The target is the molybdopterin synthase sulfur carrier subunit from Actinomycetota.

Target sequence: MATVRLFAAARDAAGTGRDELPGDTVGDVLSAARERYGPAFEAVLGTCKIWVNGEPAGPTDSIGTADELAVLPPVSGG

Starting binder sequence: GLSKKEIEDRQKKVFPILMKLFFRYVDKYGVDDPLARETELALMKYSAGPGADEALLRKMEALVKKLQ

Predicted structure:
Amino acid sequence: MATVRLFAAARDAAGTGRDELPGDTVGDVLSAARERYGPAFEAVLGTCKIWVNGEPAGPTDSIGTADELAVLPPVSGG
Amino acid sequence: GLSKKEIEDRQKKVFPILMKLFFRYVDKYGVDDPLARETELALMKYSAGPGADEALLRKMEALVKKLQ
Repeated sequence: MATVRLFAAARDAAGTGRDELPGDTVGDVLSAARERYGPAFEAVLGTCKIWVNGEPAGPTDSIGTADELAVLPPVSGG
Repeated sequence: GLSKKEIEDRQKKVFPILMKLFFRYVDKYGVDDPLARETELALMKYSAGPGADEALLRKMEALVKKLQ
């Protein structure tokens, strides 16, 4: 289980700003998020940057129980 | 200025710490707190590119004071 932190539009689409999701990689955790929150969240997720513990992360990066995965939507106007 | 690049380098090194502090603040005060909302926007802008980051640091200082 990894902690997920959902910012702004991602939080709005998911209905929560914080959750615990299963997975051994960033990609696995995001797949669990898409399944839990549905297609509106999936659409927002496609525009987001993904960070683990404050650093950019990719889908094959390992993630554990002490890690926090942040979903950061783009900022409007830029 | 002479130290602009040095300031940017230091800010990048502290950003993971700032994220942890922000999450502690949100856990305590909620996502609807005005300072939390302003800080969230500043963090999202910083994540898009290392730009004008003194505004973020000032918001983080205020956030730390409220956590104490």

Every structure and outcome here reflects how a prediction model sees the interface, and none comes from an experiment.

The first design makes the replacement E40D in the starting binder, which serves as the template. Glu40, in the binder's second helix, rests against target Phe7 and Ala8, hydrogen bonds to the Ala8 backbone and forms a salt bridge with target Arg11. Predicted binding is greatly reduced, and the model finds no reliable placement for the binder. Aspartate keeps the charge but is one methylene shorter, so it probably cannot reach both polar partners.

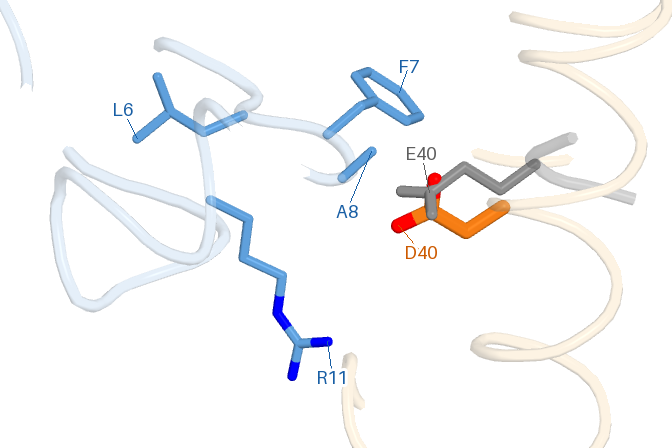
E40D beside target Phe7, Ala8 and Arg11, with the old side chain gray, the new one orange and target residues blue. Each close-up shows one of several predicted models, with close polar atoms joined by dashes; some don't hold up in repeat predictions, and the text doesn't count them.

The next design pairs E40D with L43F. Like Glu40, binder Leu43 touches target Phe7. The pair is expected to hurt and is set aside. The penalty is smaller than for E40D alone, hinting that the larger ring compensates in part, but the binding geometry is too uncertain to show how.

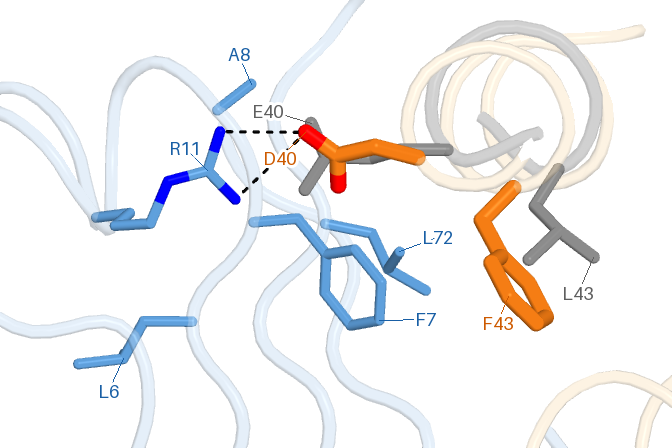
E40D and L43F with target Phe7, Ala8, Arg11 and Leu72.

F15G, D27S and L43K are tried together. In the binder's first helix, Phe15 lies against target Trp51 and Asp27 pairs with target Arg5, while Leu43 meets target Phe7 from the second helix. By the model, this design is far less likely to bind, and no dependable complex emerges. Losing a ring, removing a salt bridge and putting a charge beside a nonpolar surface could each contribute.

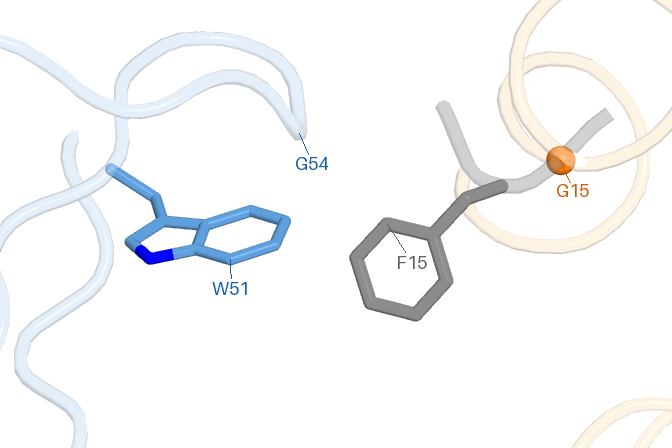
F15G, overlaid on the template's pose, near target Trp51 and Gly54.

Another design combines R37K and A48E. Binder Arg37 has no lasting contact with the target, and Ala48 only grazes target Lys49. Predicted binding is improved, and this design becomes the template. Lys37 remains unengaged, but Glu48 lies against target Pro74 and Val75 and hydrogen bonds to the Val75 backbone. Binder Leu41 also gains contact with Val75. A carboxylate suits an exposed backbone amide, so Glu48 is a plausible contributor, although the two replacements are not tested separately.

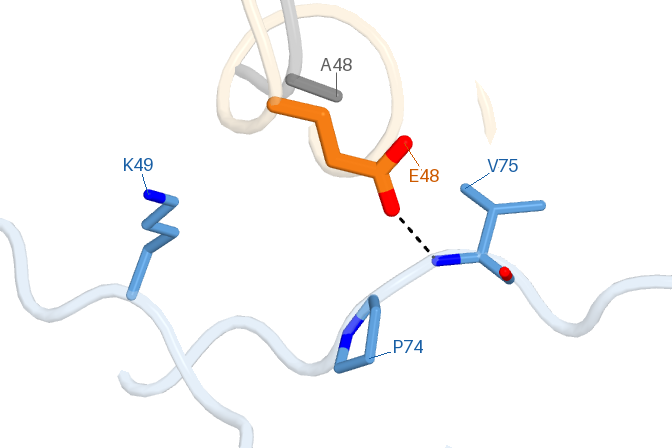
A48E with target Lys49, Pro74 and Val75.

V31I and E40I alter two binder residues that meet target Arg11: Val31 leans on it from a loop, and Glu40 supplies the salt bridge while bonding to the backbone of target Ala8. The combination is expected to hurt badly, and the model cannot settle on a bound arrangement. An isoleucine side chain can make neither of Glu40's polar interactions, a likely cause, though V31I may share the blame.

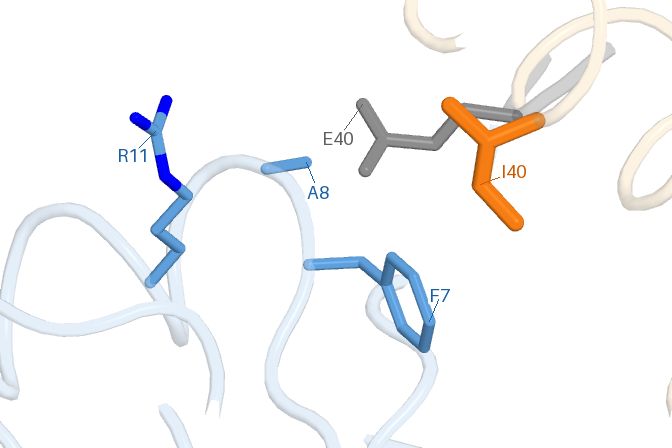
E40I with target Phe7, Ala8 and Arg11.

The next replacements are F15W, D27E and M44I. Binder Phe15 touches target Trp51 and Gly54, Asp27 bridges to target Arg5 and Arg18, and Met44 spans target Phe7, Ala8, Pro73 and Val75. Predicted binding falls sharply. Trp15 adds target Leu72, but Glu27 loses both salt bridges and Ile44 keeps only Phe7 and Val75. Binder Pro16 also leaves target Gly54 as binder Lys12 reaches target Glu55. The larger ring may displace the first helix, and branched isoleucine may lack methionine's flexible reach.

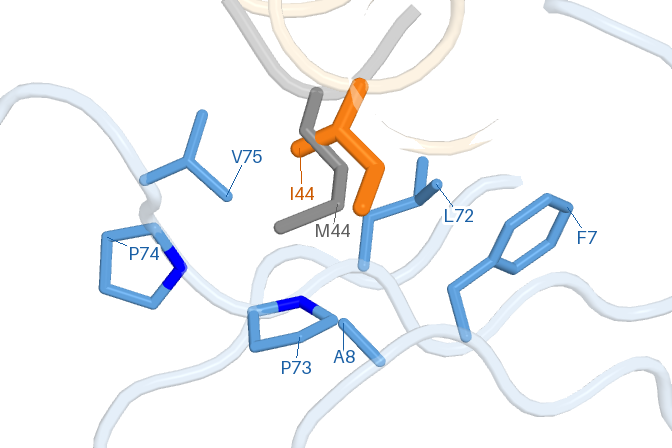
M44I among target Phe7, Ala8, Pro73 and Val75.

E48F exchanges the binder glutamate that meets target Pro74 and Val75 for an aromatic residue. The model rates this design less likely to bind. Phe48 spreads over target Lys49, Leu72, Pro73 and Pro74, but the hydrogen bond to the Val75 backbone is gone. Broader packing apparently does not repay the loss of that polar anchor.

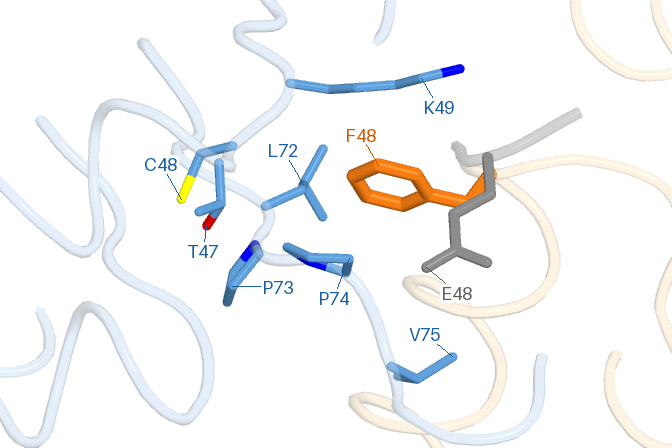
E48F with target Lys49 and the stretch from Leu72 to Val75.

F22I removes a binder ring that rests on target Phe7. The replacement is expected to help, and it enters the template. Ile22 makes no persistent contact with the target, so the contacts do not explain the gain. They do suggest that this particular contact with Phe7 is dispensable.

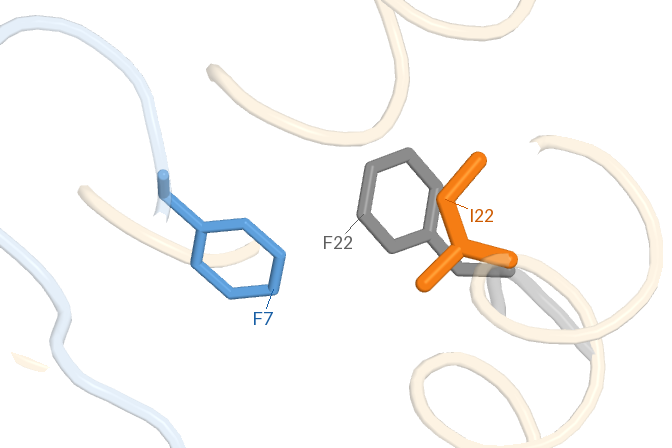
F22I beside target Phe7.

I7T changes binder Ile7, a first-helix residue with no regular partner on the target. Predicted binding is greatly reduced, so isoleucine stays. Thr7 has no partner either, yet binder Glu40 stops packing against target Ala8. Threonine is more polar and a poorer helix former, so it may disturb the binder's own fold, but the contacts alone cannot account for so large an effect.

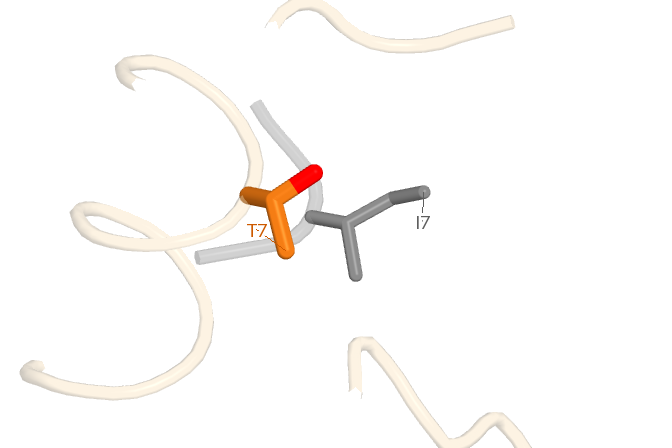
I7T, with no target residue near enough to be drawn.

S47E and E48I replace neighbors in the binder's second helix. Ser47 nestles among target Lys49, Trp51 and Leu72, while Glu48 touches target Pro74 and bonds to the Val75 backbone. This design is much less likely to bind, by the model, which offers no trustworthy pose. Glutamate may be too large and charged for the serine's niche, and isoleucine cannot supply the side-chain hydrogen bond at position 48.

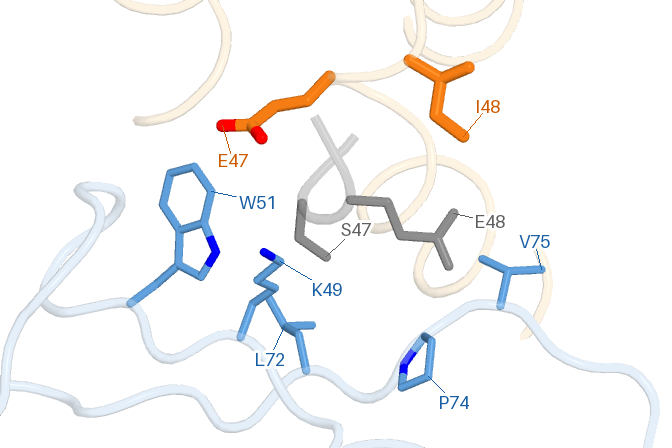
S47E and E48I, overlaid on the template's pose, with target Lys49, Trp51, Leu72, Pro74 and Val75.

I22Y, Y46L and P50G come as a group. Of the three original binder residues, only Tyr46 consistently touches the target, at Trp51. Predicted binding is improved, and all three replacements pass into the template. Tyr22 reaches target Phe7, Leu46 gives up Trp51, and Gly50 stays clear of the target. The new ring contact or a more flexible loop at position 50 could be responsible, but this design cannot apportion the credit.

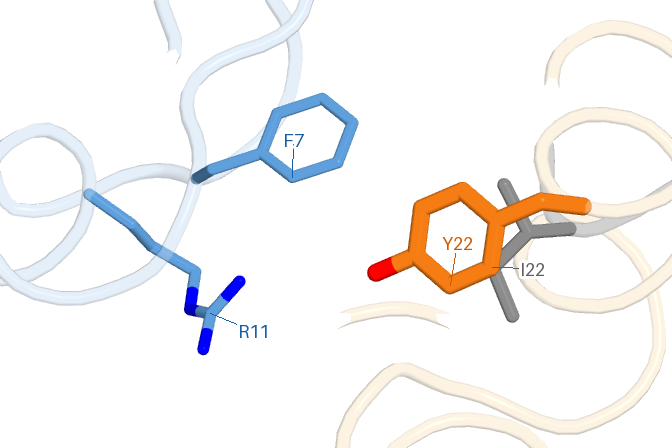
I22Y with target Phe7 and Arg11.

K28E reverses the charge of binder Lys28, which has no sustained target contact. Predicted binding is essentially unchanged, and the template keeps its lysine. Glu28 finds no partner either, which probably explains why either charge is tolerated.

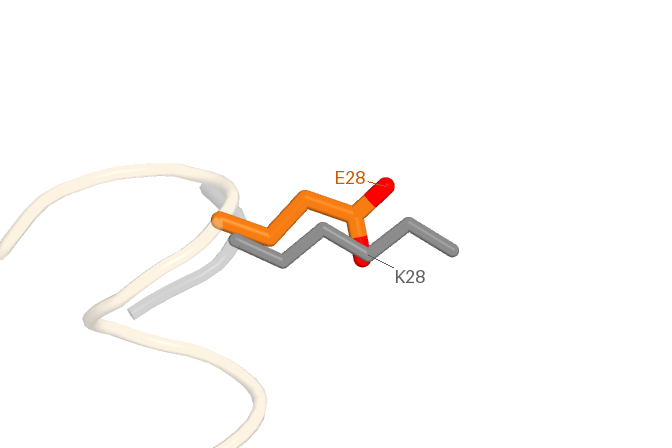
K28E, with no target residue within drawing distance.

Y22L and F23W change adjacent binder rings. Both touch target Phe7, and Phe23 also lies against target Arg5 and Glu68. Together they are expected to hurt severely. Leu22 retains Phe7, while Trp23 keeps Arg5 and Phe7 but loses Glu68. Binder Met19 trades target Leu72 for Phe7, and binder Asp27 loses its salt bridge to Arg5. The bulkier tryptophan may push the helix out of position, although Y22L cannot be excluded as a cause.

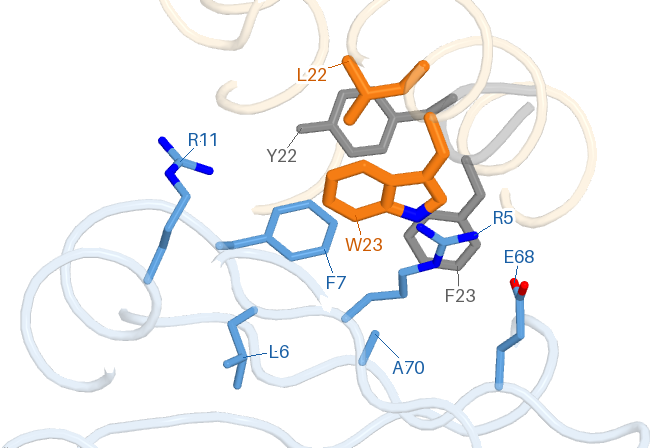
F23W and Y22L with target Arg5, Phe7, Arg11 and Glu68.

The following design carries P16K, D27N and S47T. Binder Pro16 sits on target Gly54, Asp27 pairs with target Arg5, and Ser47 touches target Trp51 and Leu72, hydrogen bonding to the tryptophan. Predicted binding is reduced. Lys16 merely brushes target Asn53, neutral Asn27 disengages, and Thr47 keeps the packing without the hydrogen bond. Binder Gln11 and Lys12 gain contacts while Met19 and Phe23 lose some. The missing polar interactions or a shift of the first helix could underlie the decline.

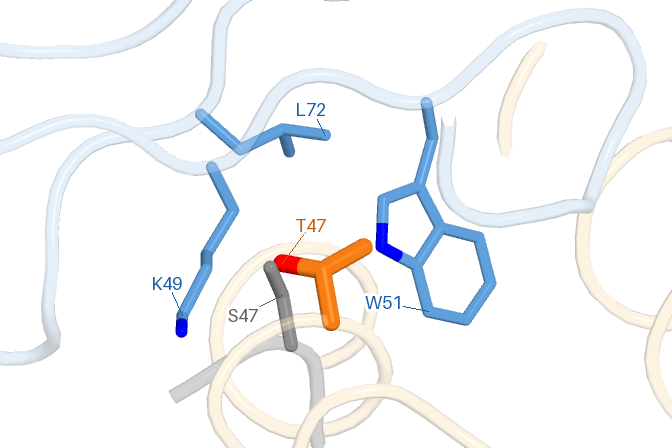
S47T with target Lys49, Trp51 and Leu72.

L46Y returns tyrosine to a binder position where leucine makes no stable target contact. By the model, the design is more likely to bind, and it becomes the template. Tyr46 again lies against target Trp51, presumably because its ring reaches farther and offers a broader face. This also suggests that the earlier group of three gained through I22Y, P50G or both, in spite of Y46L.

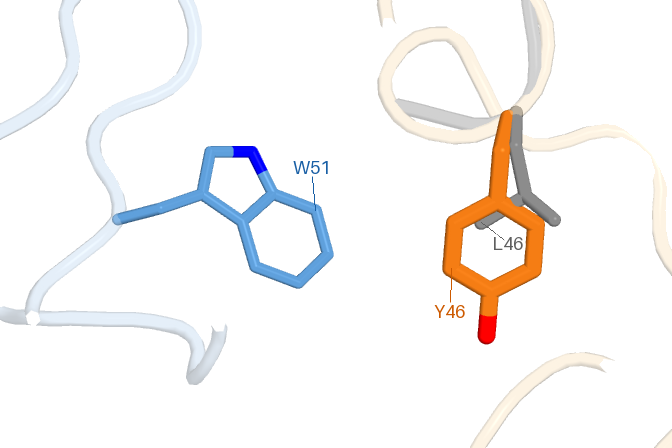
L46Y beside target Trp51.

F23D puts an acid in place of the binder ring that covers target Arg5, Phe7 and Glu68. A large drop in predicted binding follows. Asp23 forms a salt bridge with Arg5, but it loses Phe7 and sits near the like-charged Glu68. Farther away, binder Pro16 leaves target Gly54 and binder Ser47 loses its hydrogen bond to target Trp51. Repulsion and lost packing probably outweigh the new ion pair.

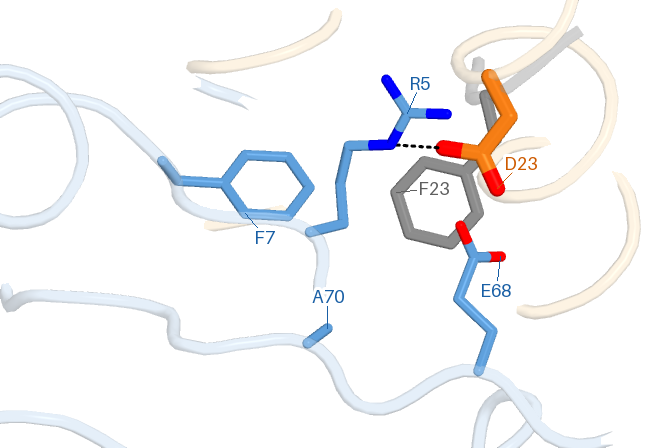
F23D among target Arg5, Phe7, Glu68 and Ala70.

Y22F and L43V trim two binder side chains that contact target Phe7. The model judges binding far less likely. Both new residues still touch Phe7, and Val43 adds target Trp51, but binder Met19 loses target Ala70 and Leu72, and binder Pro16 loses target Gly54. Valine, shorter and less suited to a helix, may alter how the binder seats itself, though its effect is not separated from that of the missing hydroxyl.

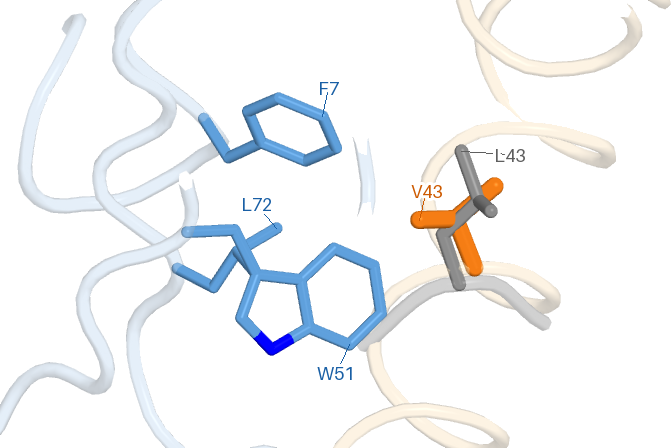
L43V with target Phe7, Trp51 and Leu72.

K45L places a nonpolar side chain where binder Lys45 just skims target Val75. Predicted binding is about the same, and the replacement is not kept. Leu45 settles against Val75 while binder Glu48 stops packing there, so one contact seems simply to substitute for another.

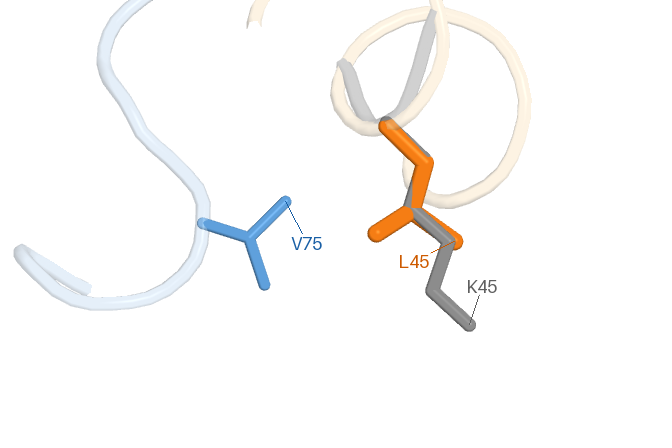
K45L beside target Val75.

D27E and E48D lengthen one binder acid and shorten another. Asp27 bridges to target Arg5 and Arg18, while Glu48 lies on target Pro74 and Val75 and hydrogen bonds to Val75 and Ser76. The pair is expected to make little difference, and the template stands. Glu27 keeps both salt bridges, and Asp48 keeps Pro74 and the bond to the Val75 backbone but loses Ser76. Both sites appear to accept either acid, unless opposing effects cancel.

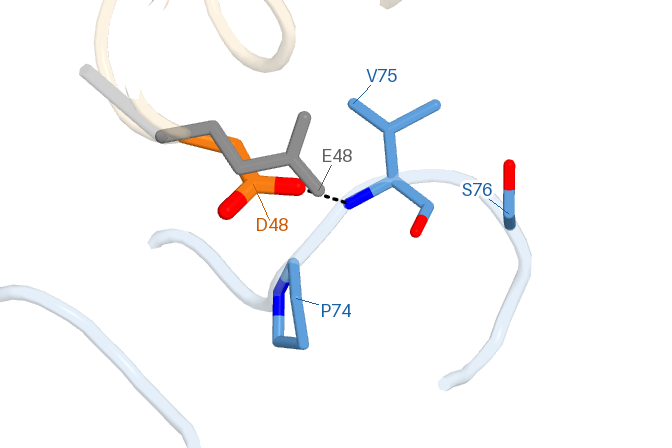
E48D with target Pro74, Val75 and Ser76.

The best design overall is the template established by L46Y. It differs from the start by F22Y, R37K, A48E and P50G, and its predicted binding is greatly improved, with a confidently modelled interface.

Final binder sequence: GLSKKEIEDRQKKVFPILMKLYFRYVDKYGVDDPLAKETELALMKYSEGGGADEALLRKMEALVKKLQ

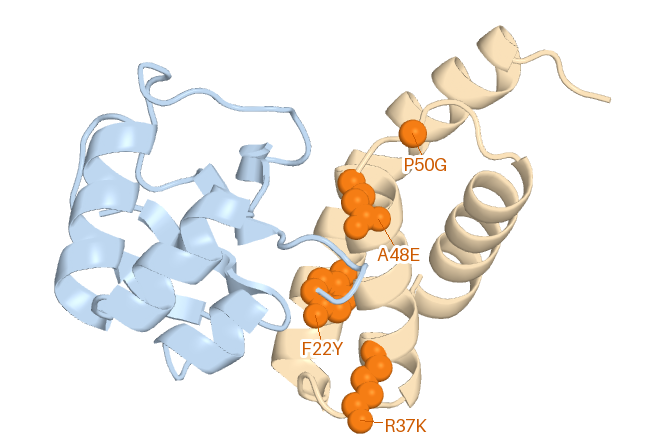
The final complex, with the target pale blue, the binder pale orange and side chains that differ from the start as orange spheres.

The predictions favor a binder with a nonpolar center covering target Phe7, Trp51 and Leu72. Binder Phe23, Leu43 and Met44 gather around Phe7, joined by Tyr22, although a ring at position 22 is not always an advantage. Binder Phe15 and Tyr46 present aromatic faces to Trp51, the small Ser47 hydrogen bonds to it, and Met19 reaches target Ala70 and Leu72.

Around this center, the model prefers acidic anchors. Binder position 40 calls for the full length of glutamate to engage target Arg11 and the Ala8 backbone. Position 27, facing target Arg5 and Arg18, and position 48, facing the backbone of target Val75, also favor an acid but seem less particular about length.

The predictions argue against shortening binder Glu40, putting an acid at position 23, trading the hydrogen bond at 48 for a ring, or replacing Ile7 with threonine, even though it lies outside the interface. Tryptophan at binder positions 15 or 23, beta-branched residues at 43 or 44, and larger residues at 47 also look unfavorable, though that evidence comes only from combined replacements.